# Editing a nanobody against a MurR/RpiR family regulator

The target is a MurR/RpiR family transcriptional regulator from the Rhizobium/Agrobacterium group.

Target sequence: MEAKAEVQKPKTVLDLESMLAVQGVTLSFRQERVARFAVAYPEIVAFGTANSLAVRCSVTQSTVVRLAISLGFESYREFRRVFRQHVKVNATYR

Starting nanobody, numbered sequentially along the chain: QVQLQESGGGLVQAGGSLRLSCKASGISTSDYINTWYRQAPGKERELVALINNDGEEVTVDSVKGRFTISRDNVQNTVYLEMNNLKPEDTAVYYCNAISPYYPDDYWGQGTQVTVSS

Predicted complex (target, then binder):
């Protein structure tokens, strides 16, 4: 018996980073740009908005929201919560 | 010309307190995400505390309850109040201002904090 393993939404920023390293990611080019920026600057995601992230990545706000949905989140706020937790408990280096 | 100038560092005994200041010129800190980072010898520069342009404050778990970030919009200054200091808090502390919207990214020169046991 083979259960279809669906892509699990990332629980951590490190999970997201690992997903982006794997070929075959189902994100659009623009969604991938946003995801890679978010891994690099988790504090900007954590303490910004869907709009500020969209501006920083030169994409539309709908692209940012669709990224969150594509990753399995119910909302952008849920996606942002991952980054807020990351900043609080993990070292963020610059 | 944008400048961030840190001050308030120094030598203090374990259990003591310091307040670091970051005075900004050329920008209004209330338009930025303002962050304190620290770099201990031989280590990478790491985030300690943050206050965003909406005034929301965060401290990392390792300093939670001991460090507080704040901003005075009249003085255009960001503060880091450090209490119950431990030797492991010894580092150069840097203030940073980054725009949530634009690639503006400004750093201060750093101020040394040394906590003796």
């Amino acid at each position: 018996m083979e259960a279809k393993a669906e892509v699990q939404k990332p629980k951590t920023v490190l999970d997201l980073e690992s997903m982006l390293a794997v070929q075959g990611v189902t994100l659009s080019f623009r969604q991938e740009r946003v995801a890679r920026f978010a891994v690099a600057y988790p504090e900007i995601v954590a303490f910004g908005t869907a709009n500020s992230l969209a501006v920083r990545c030169s994409v539309t706000q709908s692209t940012v929201v669709r990224l969150a949905i594509s990753l399995g989140f119910e909302s952008y706020r849920e996606f942002r919560r991952v980054f807020r937790q990351h900043v609080k408990v993990n070292a963020t280096y610059r | 010309q944008v400048q961030l100038q840190e001050s308030g560092g120094g030598l203090v005994q374990a259990g003591g307190s310091l307040r670091l200041s970051c005075k900004a010129s050329g920008i209004s800190t209330s338009d930025y995400i303002n962050t304190w980072y620290r770099q201990a010898p031989g280590k990478e520069r790491e985030l300690v505390a943050l206050i965003n342009n909406d005034g929301e404050e965060v401290t990392v778990d390792s300093v939670k309850g001991r460090f507080t970030i704040s901003r005075d919009n009249v003085q255009n200054t960001v503060y880091l109040e450090m209490n119950n200091l431990k030797p492991e808090d010894t580092a150069v502390y840097y203030c940073n201002a980054i725009s949530p919207y634009y690639p503006d990214d400004y750093w201060g020169q750093g101020t040394q904090v040394t906590v003796s046991s």

Every structure here, and every verdict on whether an edit strengthens, weakens or maintains binding, comes from computation rather than measurement.

1. What does N96Q/Y101D do to the starting design? In the binder's CDR3, N96 grazes target R94, and Y101 rests on target S52 and V55. Predicted affinity is much lower, so the starting design remains the incumbent. The mutant has no reliable pose, perhaps because a short, charged aspartate replaces a ring beside a valine, though N96Q may contribute.

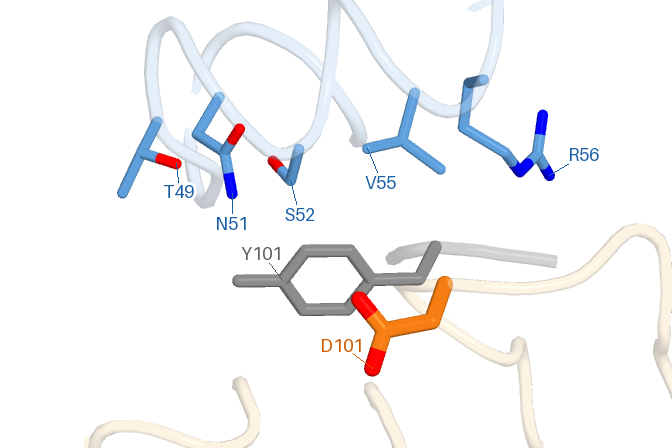
Y101D laid onto the earlier pose, with the old side chain gray, the new one orange, and target T49, N51, S52, V55 and R56 blue. Throughout, dashed lines are the polar contacts of just the one model drawn; the text counts only contacts that most of the models share.

2. How does S28T/V58F fare? Binder S28, in CDR1, makes no lasting contact, while V58, in CDR2, sits against target F47 and K88. The mutant is a far poorer predicted binder, and its placement is uncertain. Crowding by the larger phenylalanine is plausible, but neither edit is tested alone.

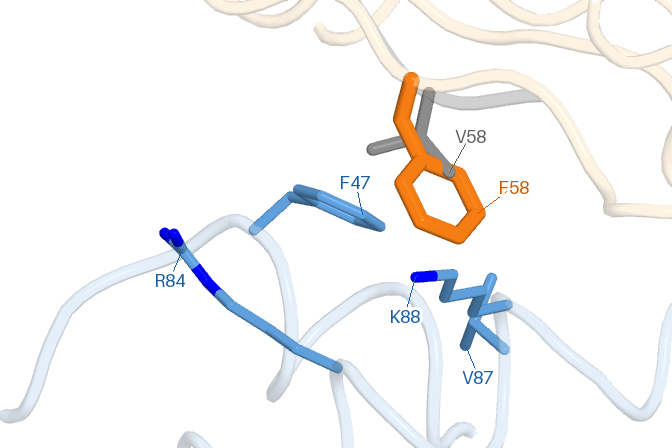
V58F beside target F47, R84, V87 and K88.

3. What happens when CDR3 takes N96Q/Y101E/Y102Q/P103D? Binder Y101 covers target S52 and V55, and the Y102 backbone hydrogen-bonds to target R56. Binder N96 and P103 brush target R94 and R56, respectively. Predicted affinity is far lower, with no dependable pose. This mutant shares both N96Q and an acid at 101 with the first, so either could be involved.

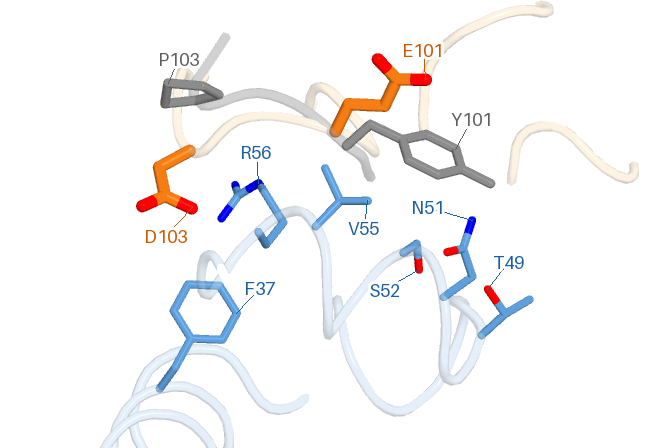
Y101E and P103D laid onto the earlier pose, near target F37, T49, N51, S52, V55 and R56.

4. What about V58L alone? It adds a single carbon to the valine that meets target F47 and K88. The result is a much poorer predicted binder. No trustworthy complex emerges, so there are no contacts to explain such a large response.

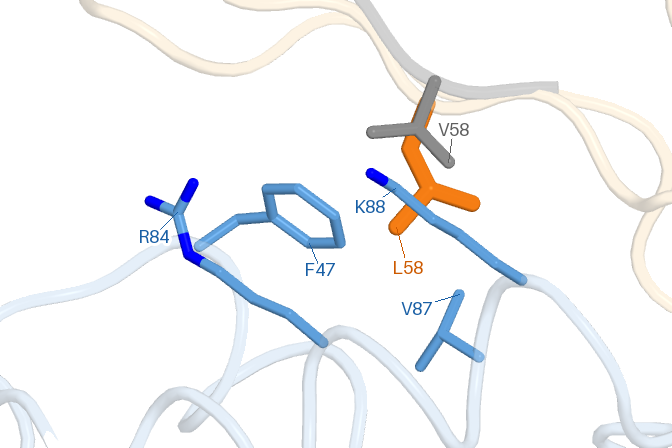
V58L laid onto the earlier pose, among target F47, R84, V87 and K88.

5. How does L50V/N52G/S99L/Y101L compare? In CDR2, L50 and N52 lie against target F47, and N52 hydrogen-bonds to its backbone. In CDR3, the S99 backbone bonds to target R56, and Y101 meets target S52 and V55. Predicted affinity is much lower, and the pose is unresolved. Shrinking two side chains around target F47 may remove useful packing, although the CDR3 edits could also matter.

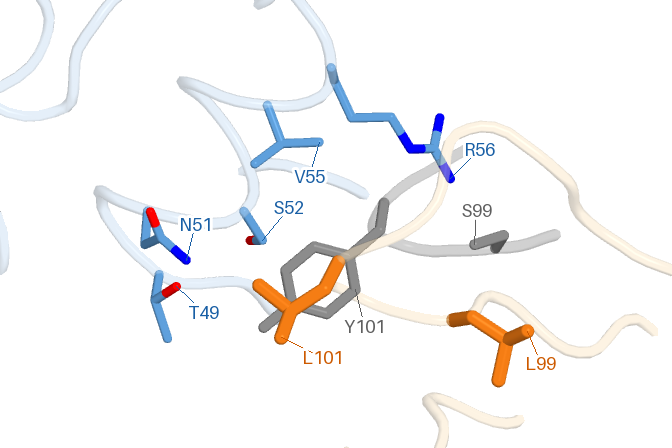
Y101L and S99L with target T49, N51, S52, V55 and R56.

6. What is the effect of I33A/D105H? Binder I33, in CDR1, just reaches target I44 and F47, while D105, in CDR3, forms a salt bridge with target R94. This is a far poorer predicted binder, without a credible pose. Alanine has less hydrophobic reach and histidine lacks the negative charge, and either loss might be responsible.

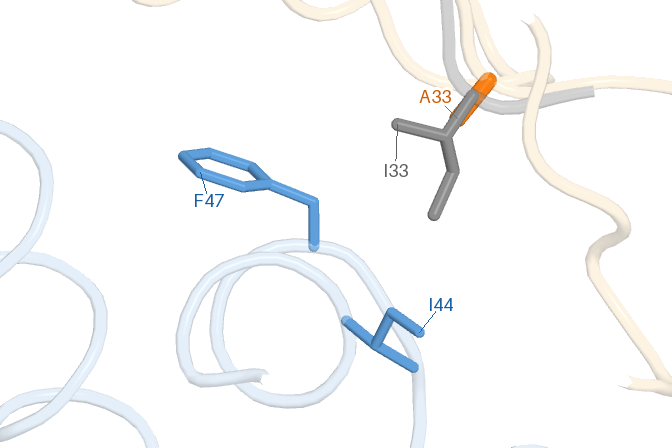
I33A laid onto the earlier pose, next to target I44 and F47.

7. Does Y102F/P103T make a difference? Binder Y102 bonds to target R56 through its backbone, and P103 skims the same arginine. Predicted affinity is far lower, and the mutant cannot be placed reliably. Phenylalanine could make the same backbone bond, so a loop loosened by losing proline is one untested possibility.

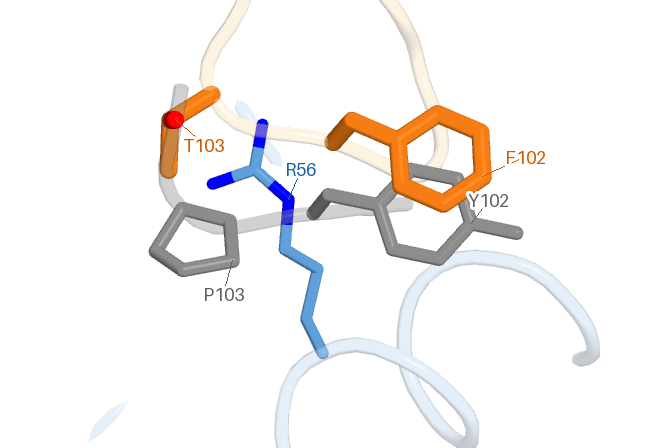
Y102F and P103T near target R56.

8. Where does I33L/E57T lead? Binder I33 has only glancing contact with target I44 and F47, and E57, in CDR2, has no stable partner on the target. Predicted affinity is higher, and the mutant becomes the incumbent. L33 now packs against both hydrophobic residues, while T57 has no steady contact. Leucine's different branching probably fits this patch better, but removing the charge at 57 may help too.

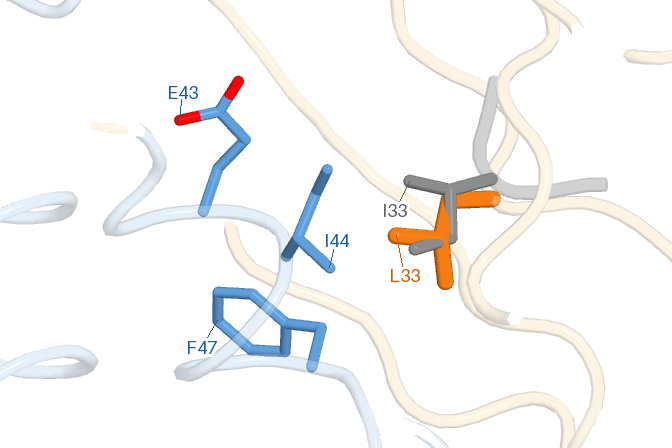
I33L with target E43, I44 and F47.

9. What does I98Q do? It puts a polar amide in place of a CDR3 isoleucine that leans on target I44. The mutant is a better predicted binder and is carried forward. Q98 keeps the I44 contact, packs against target R94, and hydrogen-bonds to target E43 and R94. Binder L50 also gains contact with that glutamate. Glutamine seems to suit a spot where hydrophobic surface borders charged groups, since its stem can pack while its tip bonds.

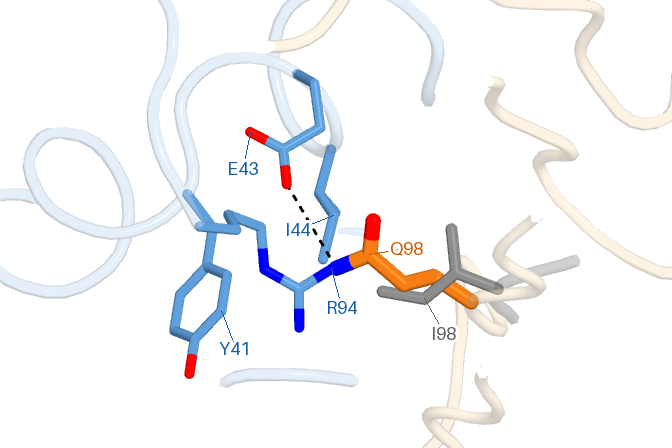
I98Q among target Y41, E43, I44 and R94.

10. How does the incumbent respond to V58L/S99D/P100F/D105E? Binder V58 touches target F47 and K88, and the S99 backbone bonds to target R56. Binder P100 grazes target I44, S52 and R56, and D105 pairs with target R94. Predicted affinity is higher, and all four edits are kept. L58 adds target V87, and F100 lies across target I44, F47 and G48. D99 retains the backbone bond, while E105 keeps the salt bridge and adds packing and a hydrogen bond with target Y93. In the framework, Y37's packing and R45's backbone pairing move from target R94 to Y93, which binder E44 leaves. Wider hydrophobic coverage may explain the gain, but no edit can be singled out. V58L alone was costly in the starting design, so its effect apparently depends on context.

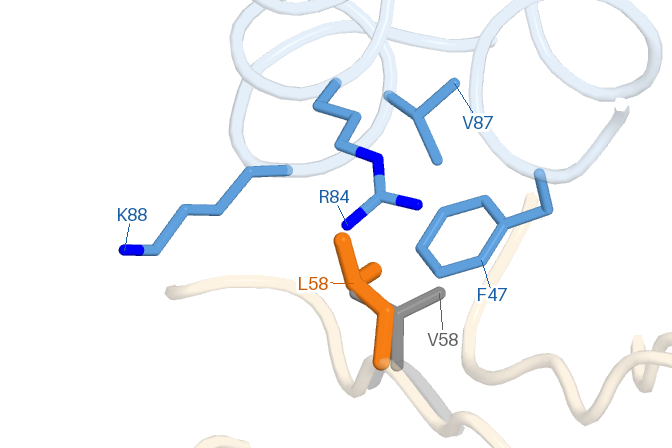
V58L with target F47, R84, V87 and K88.

11. What follows from L58Q? The binder's leucine sits against target F47, V87 and K88. Predicted affinity is about the same, and the incumbent stays. Q58 keeps the F47 and K88 contacts without V87, suggesting that touching this valine is not essential.

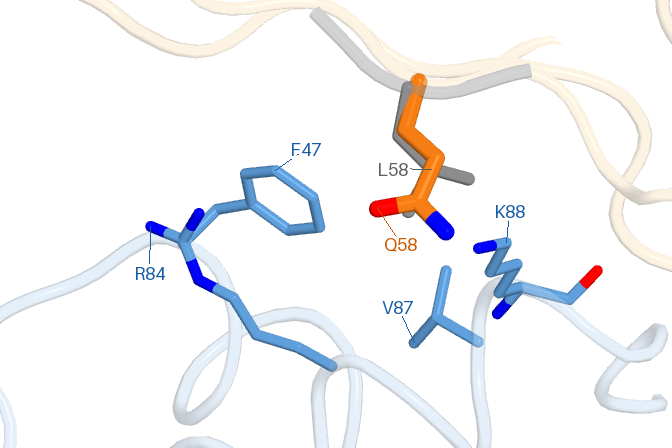
L58Q near target F47, R84, V87 and K88.

12. How does Q98P turn out? In the incumbent, Q98 hydrogen-bonds to target E43 and rests on target I44. The mutant is a much poorer predicted binder. P98 keeps only the I44 contact. Binder F100 loses target I44, and E105 loses its packing on target Y93 and its salt bridge to R94, although binder Y102 regains a backbone bond to target R56. Proline removes the polar tip and probably reshapes CDR3 as well.

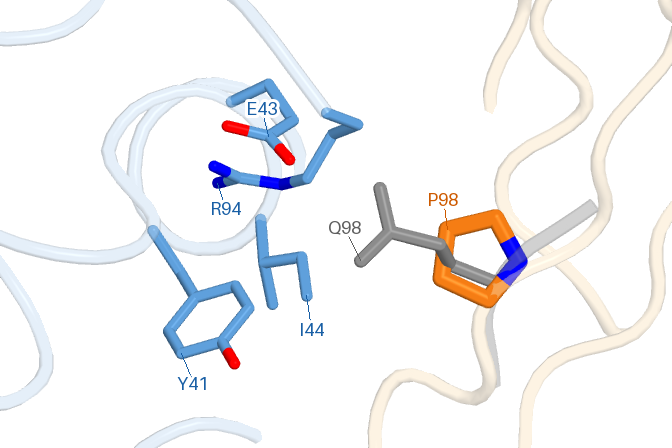
Q98P with target Y41, E43, I44 and R94.

13. What comes of L33K/N52Y/T57W/P103Q? Binder L33 now contacts target E43 and I44, and N52 packs against target F47 and bonds to its backbone. Binder T57 and P103 lightly touch target F47 and R56, respectively. Predicted affinity is far lower. The pose shifts: K33 meets target F47, Y52 meets target F47 and R84 without the hydrogen bond, and W57 and Q103 find no steady partner. Framework Y37 and R45 let go of target Y93, while W107 picks up target R94. Charge and bulk around the hydrophobic patch may be displacing the binder.

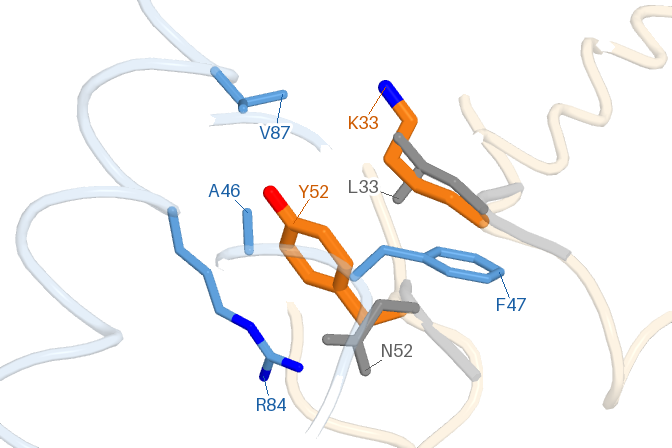
N52Y and L33K, with the old binder laid onto the new pose, near target A46, F47, R84 and V87.

14. What does L33M/L50R/E56D/Y102E change? Binder L33 lies on target E43 and I44, and L50 and E56 flank target F47. E56 also forms a salt bridge with target R84, and binder Y102 brushes target R56. This mutant is a far poorer predicted binder, with no convincing pose. Burying an arginine at 50 or shortening the acid at 56 could be costly, but the edits cannot be separated.

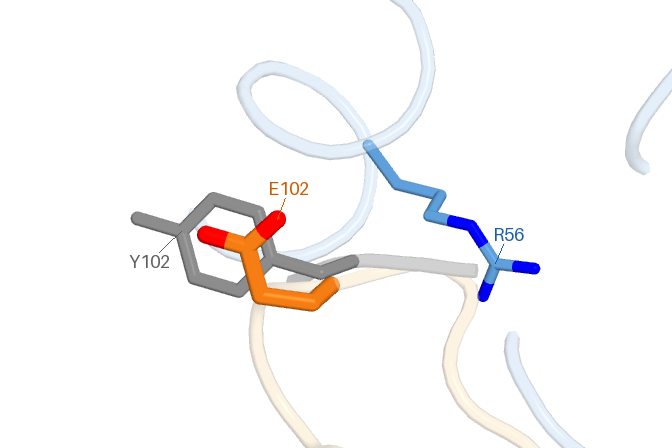
Y102E laid onto the earlier pose, beside target R56.

15. And L33R by itself? The edit replaces the leucine lying against target E43 and I44. Predicted affinity is much lower, and no reliable placement is found. Arginine might in principle pair with that glutamate, but the site appears to prefer a medium-sized hydrophobic side chain.

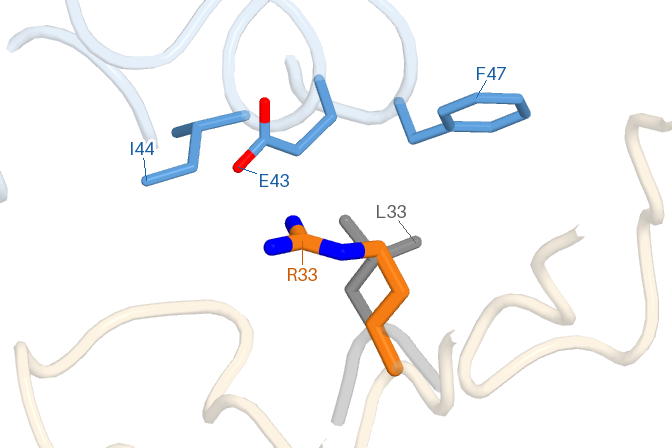
L33R next to target E43, I44 and F47.

16. Does L58I matter? It moves the branch point of the side chain touching target F47, V87 and K88. Predicted affinity is lower, so the incumbent stands. I58 keeps those contacts and adds target R84, while binder L33 gains target F47 and L50 gains target E43. Binder K64 also no longer sits near the like charge of target K88. However, binder N52 loses its hydrogen bond to the target F47 backbone, which may outweigh these gains.

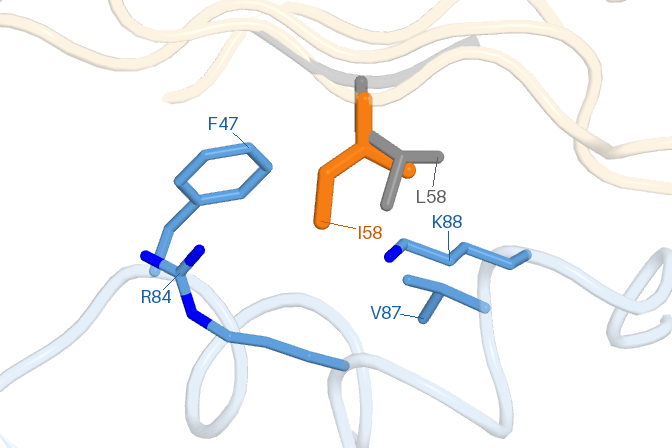
L58I among target F47, R84, V87 and K88.

The best design is mutant 10, which carries I33L/E57T/V58L/I98Q/S99D/P100F/D105E and is a far better predicted binder than the starting nanobody.

Final sequence: QVQLQESGGGLVQAGGSLRLSCKASGISTSDYLNTWYRQAPGKERELVALINNDGETLTVDSVKGRFTISRDNVQNTVYLEMNNLKPEDTAVYYCNAQDFYYPDEYWGQGTQVTVSS

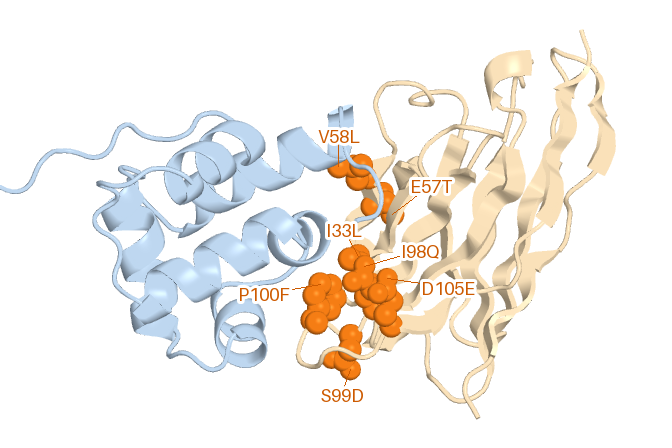
The final complex, with the target pale blue, the binder pale orange and the side chains that differ from the start as orange spheres.

The predictions favor a binder that covers target I44 and F47 with hydrophobic side chains: leucines at binder positions 33 and 50, and phenylalanine at 100. Position 58 depends on its surroundings. In the final design, leucine and glutamine serve about equally there, and isoleucine less well.

Around that patch, the favored design supplies polar partners. Binder N52 bonds to the target F47 backbone, Q98 bonds to target E43, and glutamates at 56 and 105 pair with target R84 and R94. Binder Y101 lays a ring on target S52 and V55, and the backbone at 99 holds target R56. The framework takes part too, with R45, L47 and D61 making backbone bonds to target Y93, A91 and K88.

The clearest things to avoid are arginine at binder position 33 and proline at 98, each of which sharply lowers predicted affinity on its own. Mutants that replace binder L50, N52, Y101, Y102 or P103 also fare badly, though always with other edits present, so the case for preserving each of those residues is less certain.